# Fitting a nanobody to a molybdopterin-binding protein

How can a binder grip a surface of β-strands where greasy side chains lie among charged ones? It has to cover the hydrophobic groups while leaving charges and exposed backbone with partners or with water. That was the problem posed by this target, a molybdopterin-binding protein from Pseudomonadota.

The target sequence: MKLSARNVIAGKVVAVTKGVTTAHVKIEIASGRLITSSITNEAVDDLDLKVGDDVSAIIKSSDVLIGKE

The starting nanobody: QVQLQESGGGLVQAGESLRLSCAASGGTSSLYLMGWFRQAPGKEREFVASIQVSDGSSYAMDFVKGRFTISRDNSKNTLYLQMNSLKPEDTAVYYCAADSKSRLEDFWVEWEYWGQGTQVTVSS

A model of the two together, with the target as the first chain:
Amino acid sequence: MKLSARNVIAGKVVAVTKGVTTAHVKIEIASGRLITSSITNEAVDDLDLKVGDDVSAIIKSSDVLIGKE
Amino acid sequence: QVQLQESGGGLVQAGESLRLSCAASGGTSSLYLMGWFRQAPGKEREFVASIQVSDGSSYAMDFVKGRFTISRDNSKNTLYLQMNSLKPEDTAVYYCAADSKSRLEDFWVEWEYWGQGTQVTVSS
Repeated sequence: MKLSARNVIAGKVVAVTKGVTTAHVKIEIASGRLITSSITNEAVDDLDLKVGDDVSAIIKSSDVLIGKE
Repeated sequence: QVQLQESGGGLVQAGESLRLSCAASGGTSSLYLMGWFRQAPGKEREFVASIQVSDGSSYAMDFVKGRFTISRDNSKNTLYLQMNSLKPEDTAVYYCAADSKSRLEDFWVEWEYWGQGTQVTVSS
């Protein structure tokens, strides 16, 4: 599968927490770094996301902001 | 503040077992995720295993799967790593780590809490 998104970061699912309609999926991506994805419970079920799954965090470059102190 | 203290490391022969412990203290009721990492000399720290506190769902990386088992004792706030069939390649400093519910929605963060590490040395 090819994507137009420029940021594709491989990782492991370490937590799946469902709320009422929205779930938070935690992904261990490197040496103690976590990314959170906030998706619908339906998306979790459609992807059959489980702790231990190999996944990618996919981020459009336009959604990356730069802050500087 | 949550504090993590590892113990149970040591020198063992290949094929033997060790059980590592990680005692958690402080505001431990907020933790949703705990895990183990390891770092061998000259190598980057690598993820070994994790457990989701709410339901006990756990994962161990393929390089230790079937040999290492992660578990947690809720009554003692203690995380364990049972390491069986140890190999010289398992030689490393092992770190306990945890993350709290207050950061459940945070994007792109390091795991919040880390122990000081315990040395495991496996001789052939």

Every complex here was modelled, and every binding outcome was predicted from those models rather than measured. Residues are numbered sequentially along each chain, not by an antibody scheme. Substitutions were always made in the nanobody, whose binding loops are CDR1, CDR2 and CDR3.

## Round 1

We began with Y32N in CDR1 and S58R and Y59W in CDR2. Tyr32 lay against the target's Ala15 and Lys26, Ser58 grazed Val51, and Tyr59 hydrogen-bonded to Lys12 while covering Gly52.

Predicted binding was far weaker, so the starting design stayed. No reliable pose emerged, though removing both contacting tyrosines may have been costly.

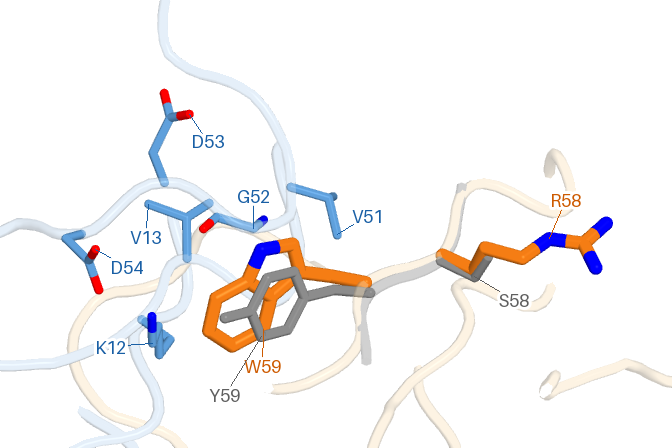
Y59W and S58R overlaid on the earlier pose, with old side chains gray, new ones orange, and target residues including Lys12 and Val51 blue. In every panel, a dashed line is a polar contact in that particular model; the text counts only contacts that most of the models share.

## Round 2

Next came S50D in CDR2, with L104I and V109L in CDR3. Ser50 brushed the target's Val14, Leu104 met Thr17, His24 and Lys26, and Val109 paired its backbone with that of Leu34.

The variant ranked far worse and could not be placed with confidence. A carboxylate beside the target's hydrophobic Val14 was one possible cause.

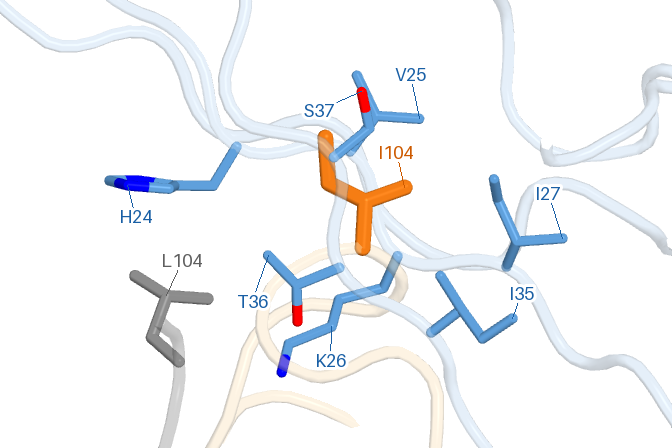
L104I overlaid on the earlier pose, near target His24 and Lys26.

## Round 3

V109S was tried alone, replacing the valine whose backbone hydrogen-bonded to the target's Leu34.

The modelled interaction got stronger, making this the running best. Serine kept the backbone bond, while some contacts elsewhere disappeared, including binder Glu110's packing against target Arg33. The contacts did not explain the gain.

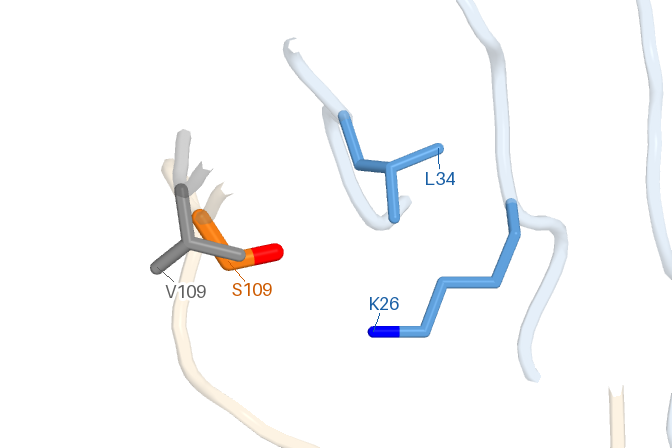
V109S beside target Lys26 and Leu34.

## Round 4

This round combined L33F, Y59F, F107M and S109D. On the target, Leu33 touched Val14, Tyr59 bonded to Lys12, and Phe107 rested on Ile35 and Ile59. The backbones of Phe107 and Ser109 paired with target Thr36 and Leu34.

This was a far poorer predicted binder. Without a dependable pose, no single substitution could be blamed.

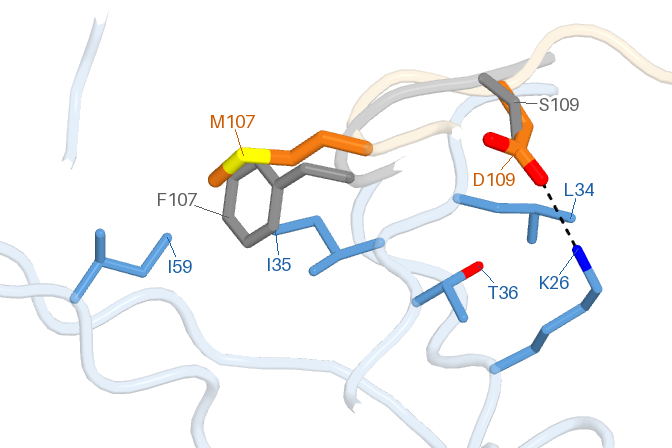
S109D and F107M near target Leu34, Ile35 and Thr36.

## Round 5

S50L, S58W and Y59R altered CDR2, alongside D106F in CDR3. The serines skimmed the target's Val14 and Val51, Tyr59 engaged Lys12, and Asp106's backbone bonded to Thr36.

Predicted binding became much weaker, and the pose was uncertain. Added bulk, or an arginine facing the target's positive Lys12, may have disturbed the fit.

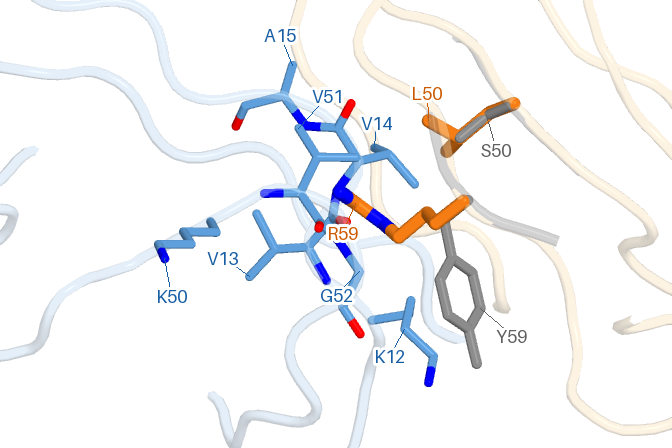
Y59R and S50L overlaid on the earlier pose, near target Lys12 and Val14.

## Round 6

What would F107M do alone? Phe107 sat against the target's Ile35 and Ile59 and paired backbones with Thr36.

The design ranked about the same, and phenylalanine stayed. Methionine lost the packing but kept the backbone bond, suggesting that the ring was dispensable.

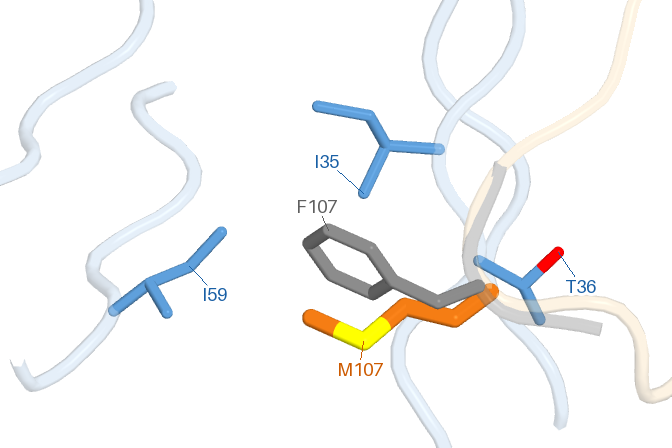
F107M beside target Ile35, Thr36 and Ile59.

## Round 7

The substitutions were S50A, S102M, S109G and W111L. Ser102 had no steady partner, Ser50 grazed target Val14, and Ser109 paired with Leu34. Trp111 covered the target's Gly32 and Leu34 and hydrogen-bonded to Glu28 and Gly32.

The modelled interaction got far weaker, leaving no trustworthy pose. Losing the aromatic ring, or loosening the paired backbone with glycine, could have contributed.

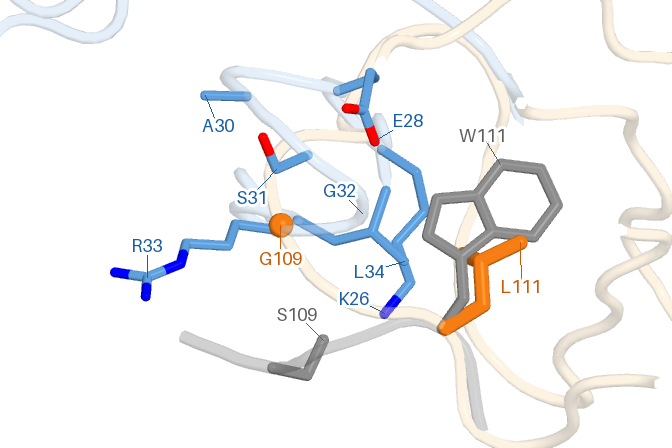
W111L and S109G overlaid on the earlier pose, near target Glu28, Gly32 and Leu34.

## Round 8

D99L replaced a CDR3 aspartate that only just reached the target's Lys26 and Leu34.

The variant ranked worse and was set aside. Leucine packed against both residues, and binder Tyr32 and Gln52 gained hydrogen bonds to target Thr17. However, the binder's Phe37, Trp108 and Trp114 each lost packing, so the local gain may have cost fit elsewhere.

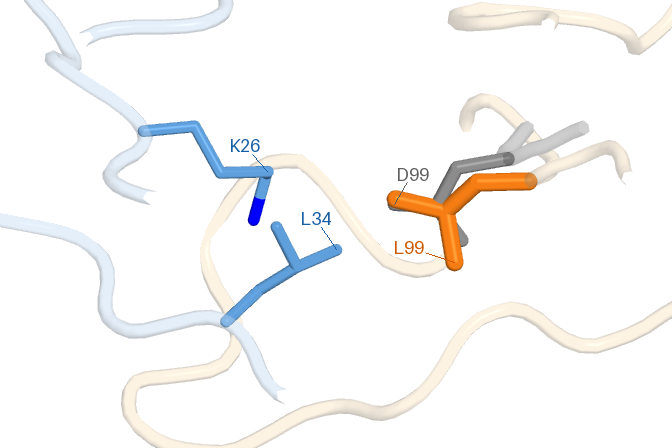
D99L beside target Lys26 and Leu34.

## Round 9

L104V, F107M and W108F all fell in CDR3. Leu104 touched the target's His24, Phe107 lay on Ile35 and Ile59, and Trp108 reached Ile9, Ile29 and Ile35.

Predicted binding was stronger, and all three entered the running best. Val104 still met target His24, Met107 kept the Thr36 backbone bond and touched Ile59, and Phe108 settled on Ile35 and Ile59. Smaller hydrophobic side chains may have fitted together more comfortably. Since F107M alone had changed little, the gain probably needed at least one of its companions.

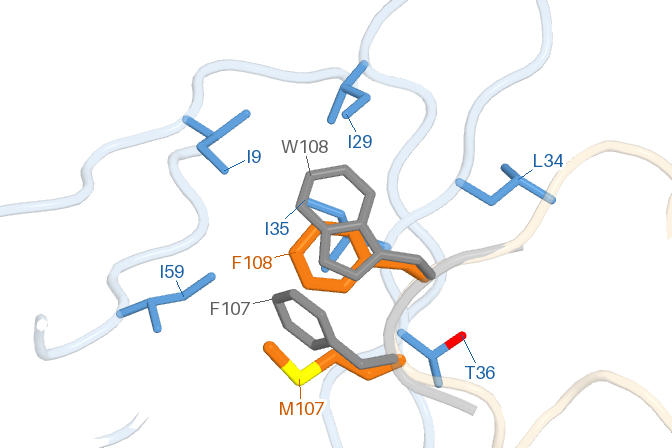
W108F and F107M among target Ile9, Ile29, Ile35 and Ile59.

## Round 10

Then came Y32F, L33N, Y59P and V104Y. The tyrosines hydrogen-bonded to the target's Lys26 and Lys12, while Leu33 met Val14 and Val104 met His24.

The result was a much poorer predicted binder with no settled pose. Proline may have distorted CDR2, and polar asparagine seemed ill suited to target Val14.

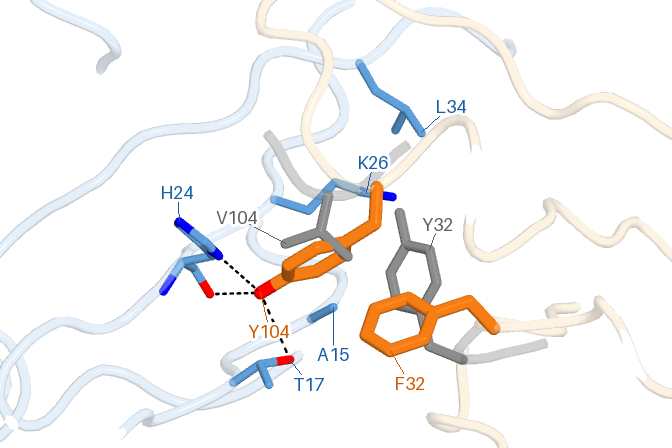
V104Y and Y32F near target Ala15, His24 and Lys26.

## Round 11

Y32E, Y59T, D99L and W111Y arrived together. Tyr32, Tyr59 and Trp111 hydrogen-bonded to the target's Lys26, Lys12 and Glu28, respectively, while Asp99 brushed Lys26 and Leu34.

The combination ranked better and became the running best, although those hydrogen bonds vanished. Thr59 nestled against target Lys12, Val51 and Gly52, Leu99 met Lys26, and Tyr111 covered Gly32 and Leu34. Glu32 made only glancing contact. Elsewhere, binder Gln52 gained a bond to target Thr17, and binder Asp62 approached the target's like-charged Asp54.

Trimming large rings may have let the surfaces settle differently, but no substitution could be credited alone. Notice that D99L, unfavorable by itself, was tolerated in this company.

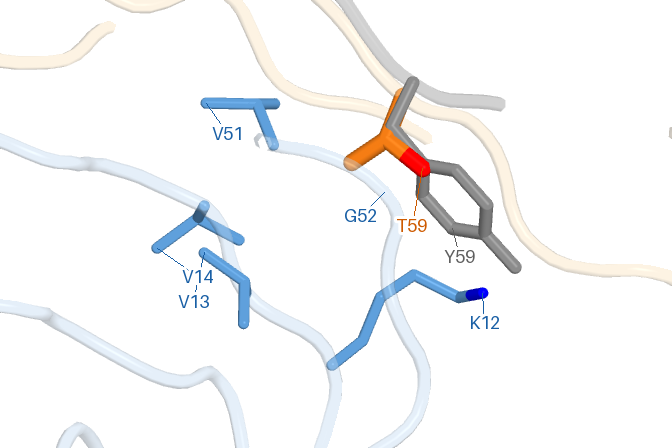
Y59T beside target Lys12, Val51 and Gly52.

## Round 12

We turned to S58I, T59N, L99K and F108Y. Ser58 skimmed the target's Val51, Thr59 touched Lys12, Val51 and Gly52, Leu99 met Lys26, and Phe108 lay on Ile35.

The modelled interaction got much weaker. The pose shifted, taking Asn59 to target Ala15 and Val51, and Tyr108 to Arg33, while Ile58 and Lys99 made little or no contact. Repulsion between binder Lys99 and target Lys26 was plausible, as was a penalty for bringing a hydroxyl among isoleucines.

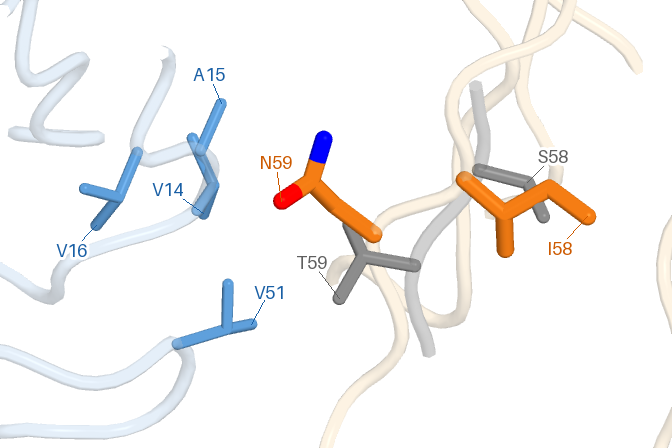
T59N and S58I near target Ala15 and Val51, with the old binder overlaid on the new pose.

## Round 13

E105N, M107F and E110Q followed in CDR3. Glu105 touched the target's His24 and formed a salt bridge with Lys26, Met107 met Thr36 and Ile59, and Glu110 leaned on Arg33.

Predicted binding was weaker. Asn105 kept target His24 but lost the salt bridge, Gln110 scarcely reached Arg33, and Phe107 took up Ile35 as binder Phe108 lost it. New backbone hydrogen bonds did not compensate. Because the exchange at 107 had earlier been neutral, removing acids near positive target residues seemed the likelier cause.

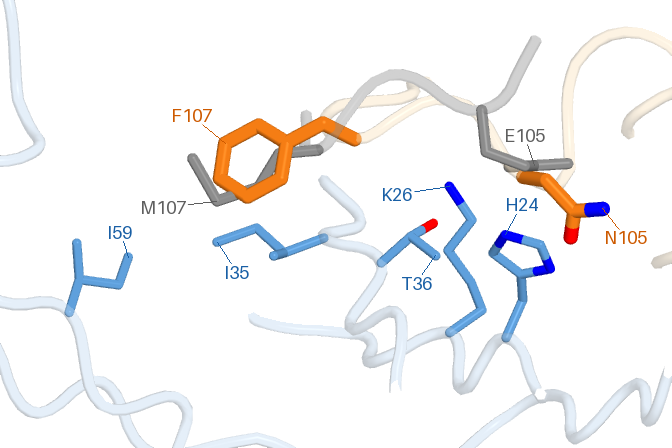
M107F and E105N near target His24, Lys26 and Ile35.

## Round 14

S57P changed a CDR2 serine that rested against the target's Val51.

The design ranked far worse. Pro57 held no steady contact, and binder Thr59 lost its packing against target Lys12 and Gly52. Proline restricts the backbone and lacks an amide hydrogen, so it probably reshaped this stretch.

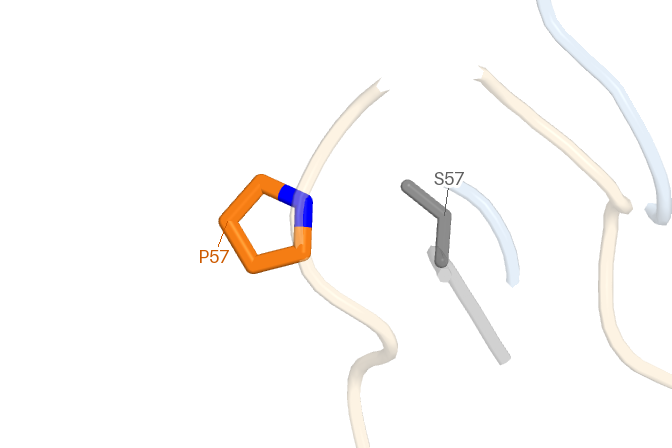
S57P, with the old binder overlaid on the new pose.

## Round 15

This variant carried S50Y, F108Y, S109A and Y111F. Ser50 grazed the target's Val14, Phe108 touched Ile35, Ser109 paired with Leu34, and Tyr111 covered Gly32 and Leu34.

It was a far poorer predicted binder, with no reliable placement. Tyrosine may have crowded position 50 or been too polar at 108.

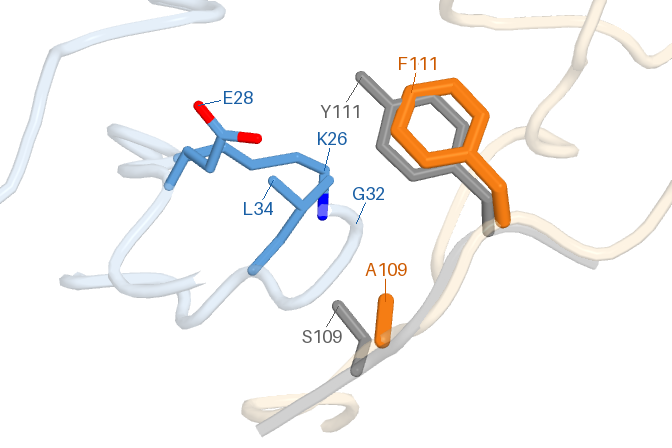
Y111F and S109A near target Gly32 and Leu34.

## Round 16

T59Y, F108W, S109V and Y111W each brought back a starting residue. Thr59 lay against the target's Lys12, Val51 and Gly52, Phe108 against Ile35, Ser109 alongside Leu34, and Tyr111 over Gly32 and Leu34.

Predicted binding was far weaker. Yet Tyr59 and Trp111 regained their hydrogen bonds to target Lys12 and Glu28, Trp108 reached Ile29, Val109 packed against Leu34, and binder Glu32 formed a salt bridge with target Lys26. These attractive-looking contacts did not account for the drop.

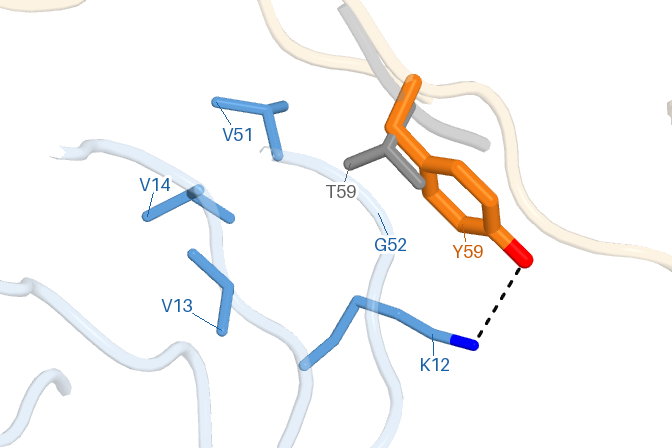
T59Y beside target Lys12, Val51 and Gly52.

## Round 17

E32P, Q52V, S57G and F108L spanned all three loops. Glu32 brushed the target's Ala15, Thr17 and Lys26, Gln52 hydrogen-bonded to Val16 and Thr17, Ser57 met Val51, and Phe108 met Ile35.

The modelled interaction got far weaker. In a shifted pose, Pro32 and Gly57 had no steady partners, Val52 touched target Val14 and Val51, and Leu108's backbone bonded to Lys26. Losing glutamine's hydrogen bonds may have helped the nanobody slip.

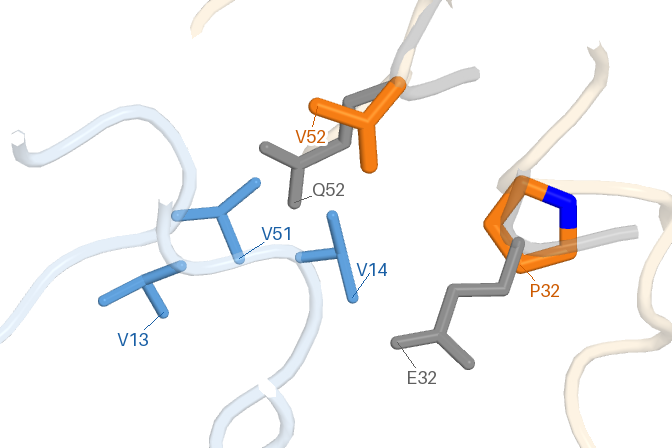
Q52V and E32P near target Val14 and Val51, with the old binder overlaid on the new pose.

## What the predictions favored

The best design came from round 11 and ranked far better than the start, with a confidently modelled interface. It carried Y32E, Y59T, D99L, L104V, F107M, W108F, V109S and W111Y.

Its sequence: QVQLQESGGGLVQAGESLRLSCAASGGTSSLELMGWFRQAPGKEREFVASIQVSDGSSTAMDFVKGRFTISRDNSKNTLYLQMNSLKPEDTAVYYCAALSKSRVEDMFSEYEYWGQGTQVTVSS

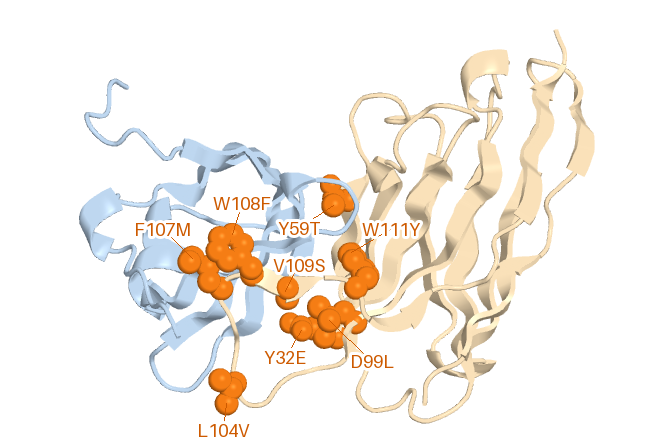
The final complex, with the target pale blue, the binder pale orange, and side chains that differ from the start as orange spheres.

The predictions favored a CDR3 whose backbone at 107 and 109 paired with the target's Thr36 and Leu34. Serine outranked valine at 109, and either methionine or phenylalanine served at 107. Around that pairing, the best design placed phenylalanine at 108 on target Ile35, an aromatic ring at 111 over Gly32 and Leu34, and acids at 105 and 110 beside Lys26 and Arg33.

Elsewhere, the favored arrangement had hydrophobic Leu33 on target Val14, polar Gln52 bonding to Val16 and Thr17, and compact Ser57 and Thr59 by Val51. The binder's framework residues Phe37, Arg45 and Phe47 met the target around Glu28, Ser31 and Gly32.

The clearest thing to avoid was proline at 57. Replacing Ser50, putting tyrosine at 108 and facing target lysines with positive charges also fared badly, though only in combinations. Overall, the models favored modest side chains around an intact backbone pairing, even where larger ones offered extra hydrogen bonds.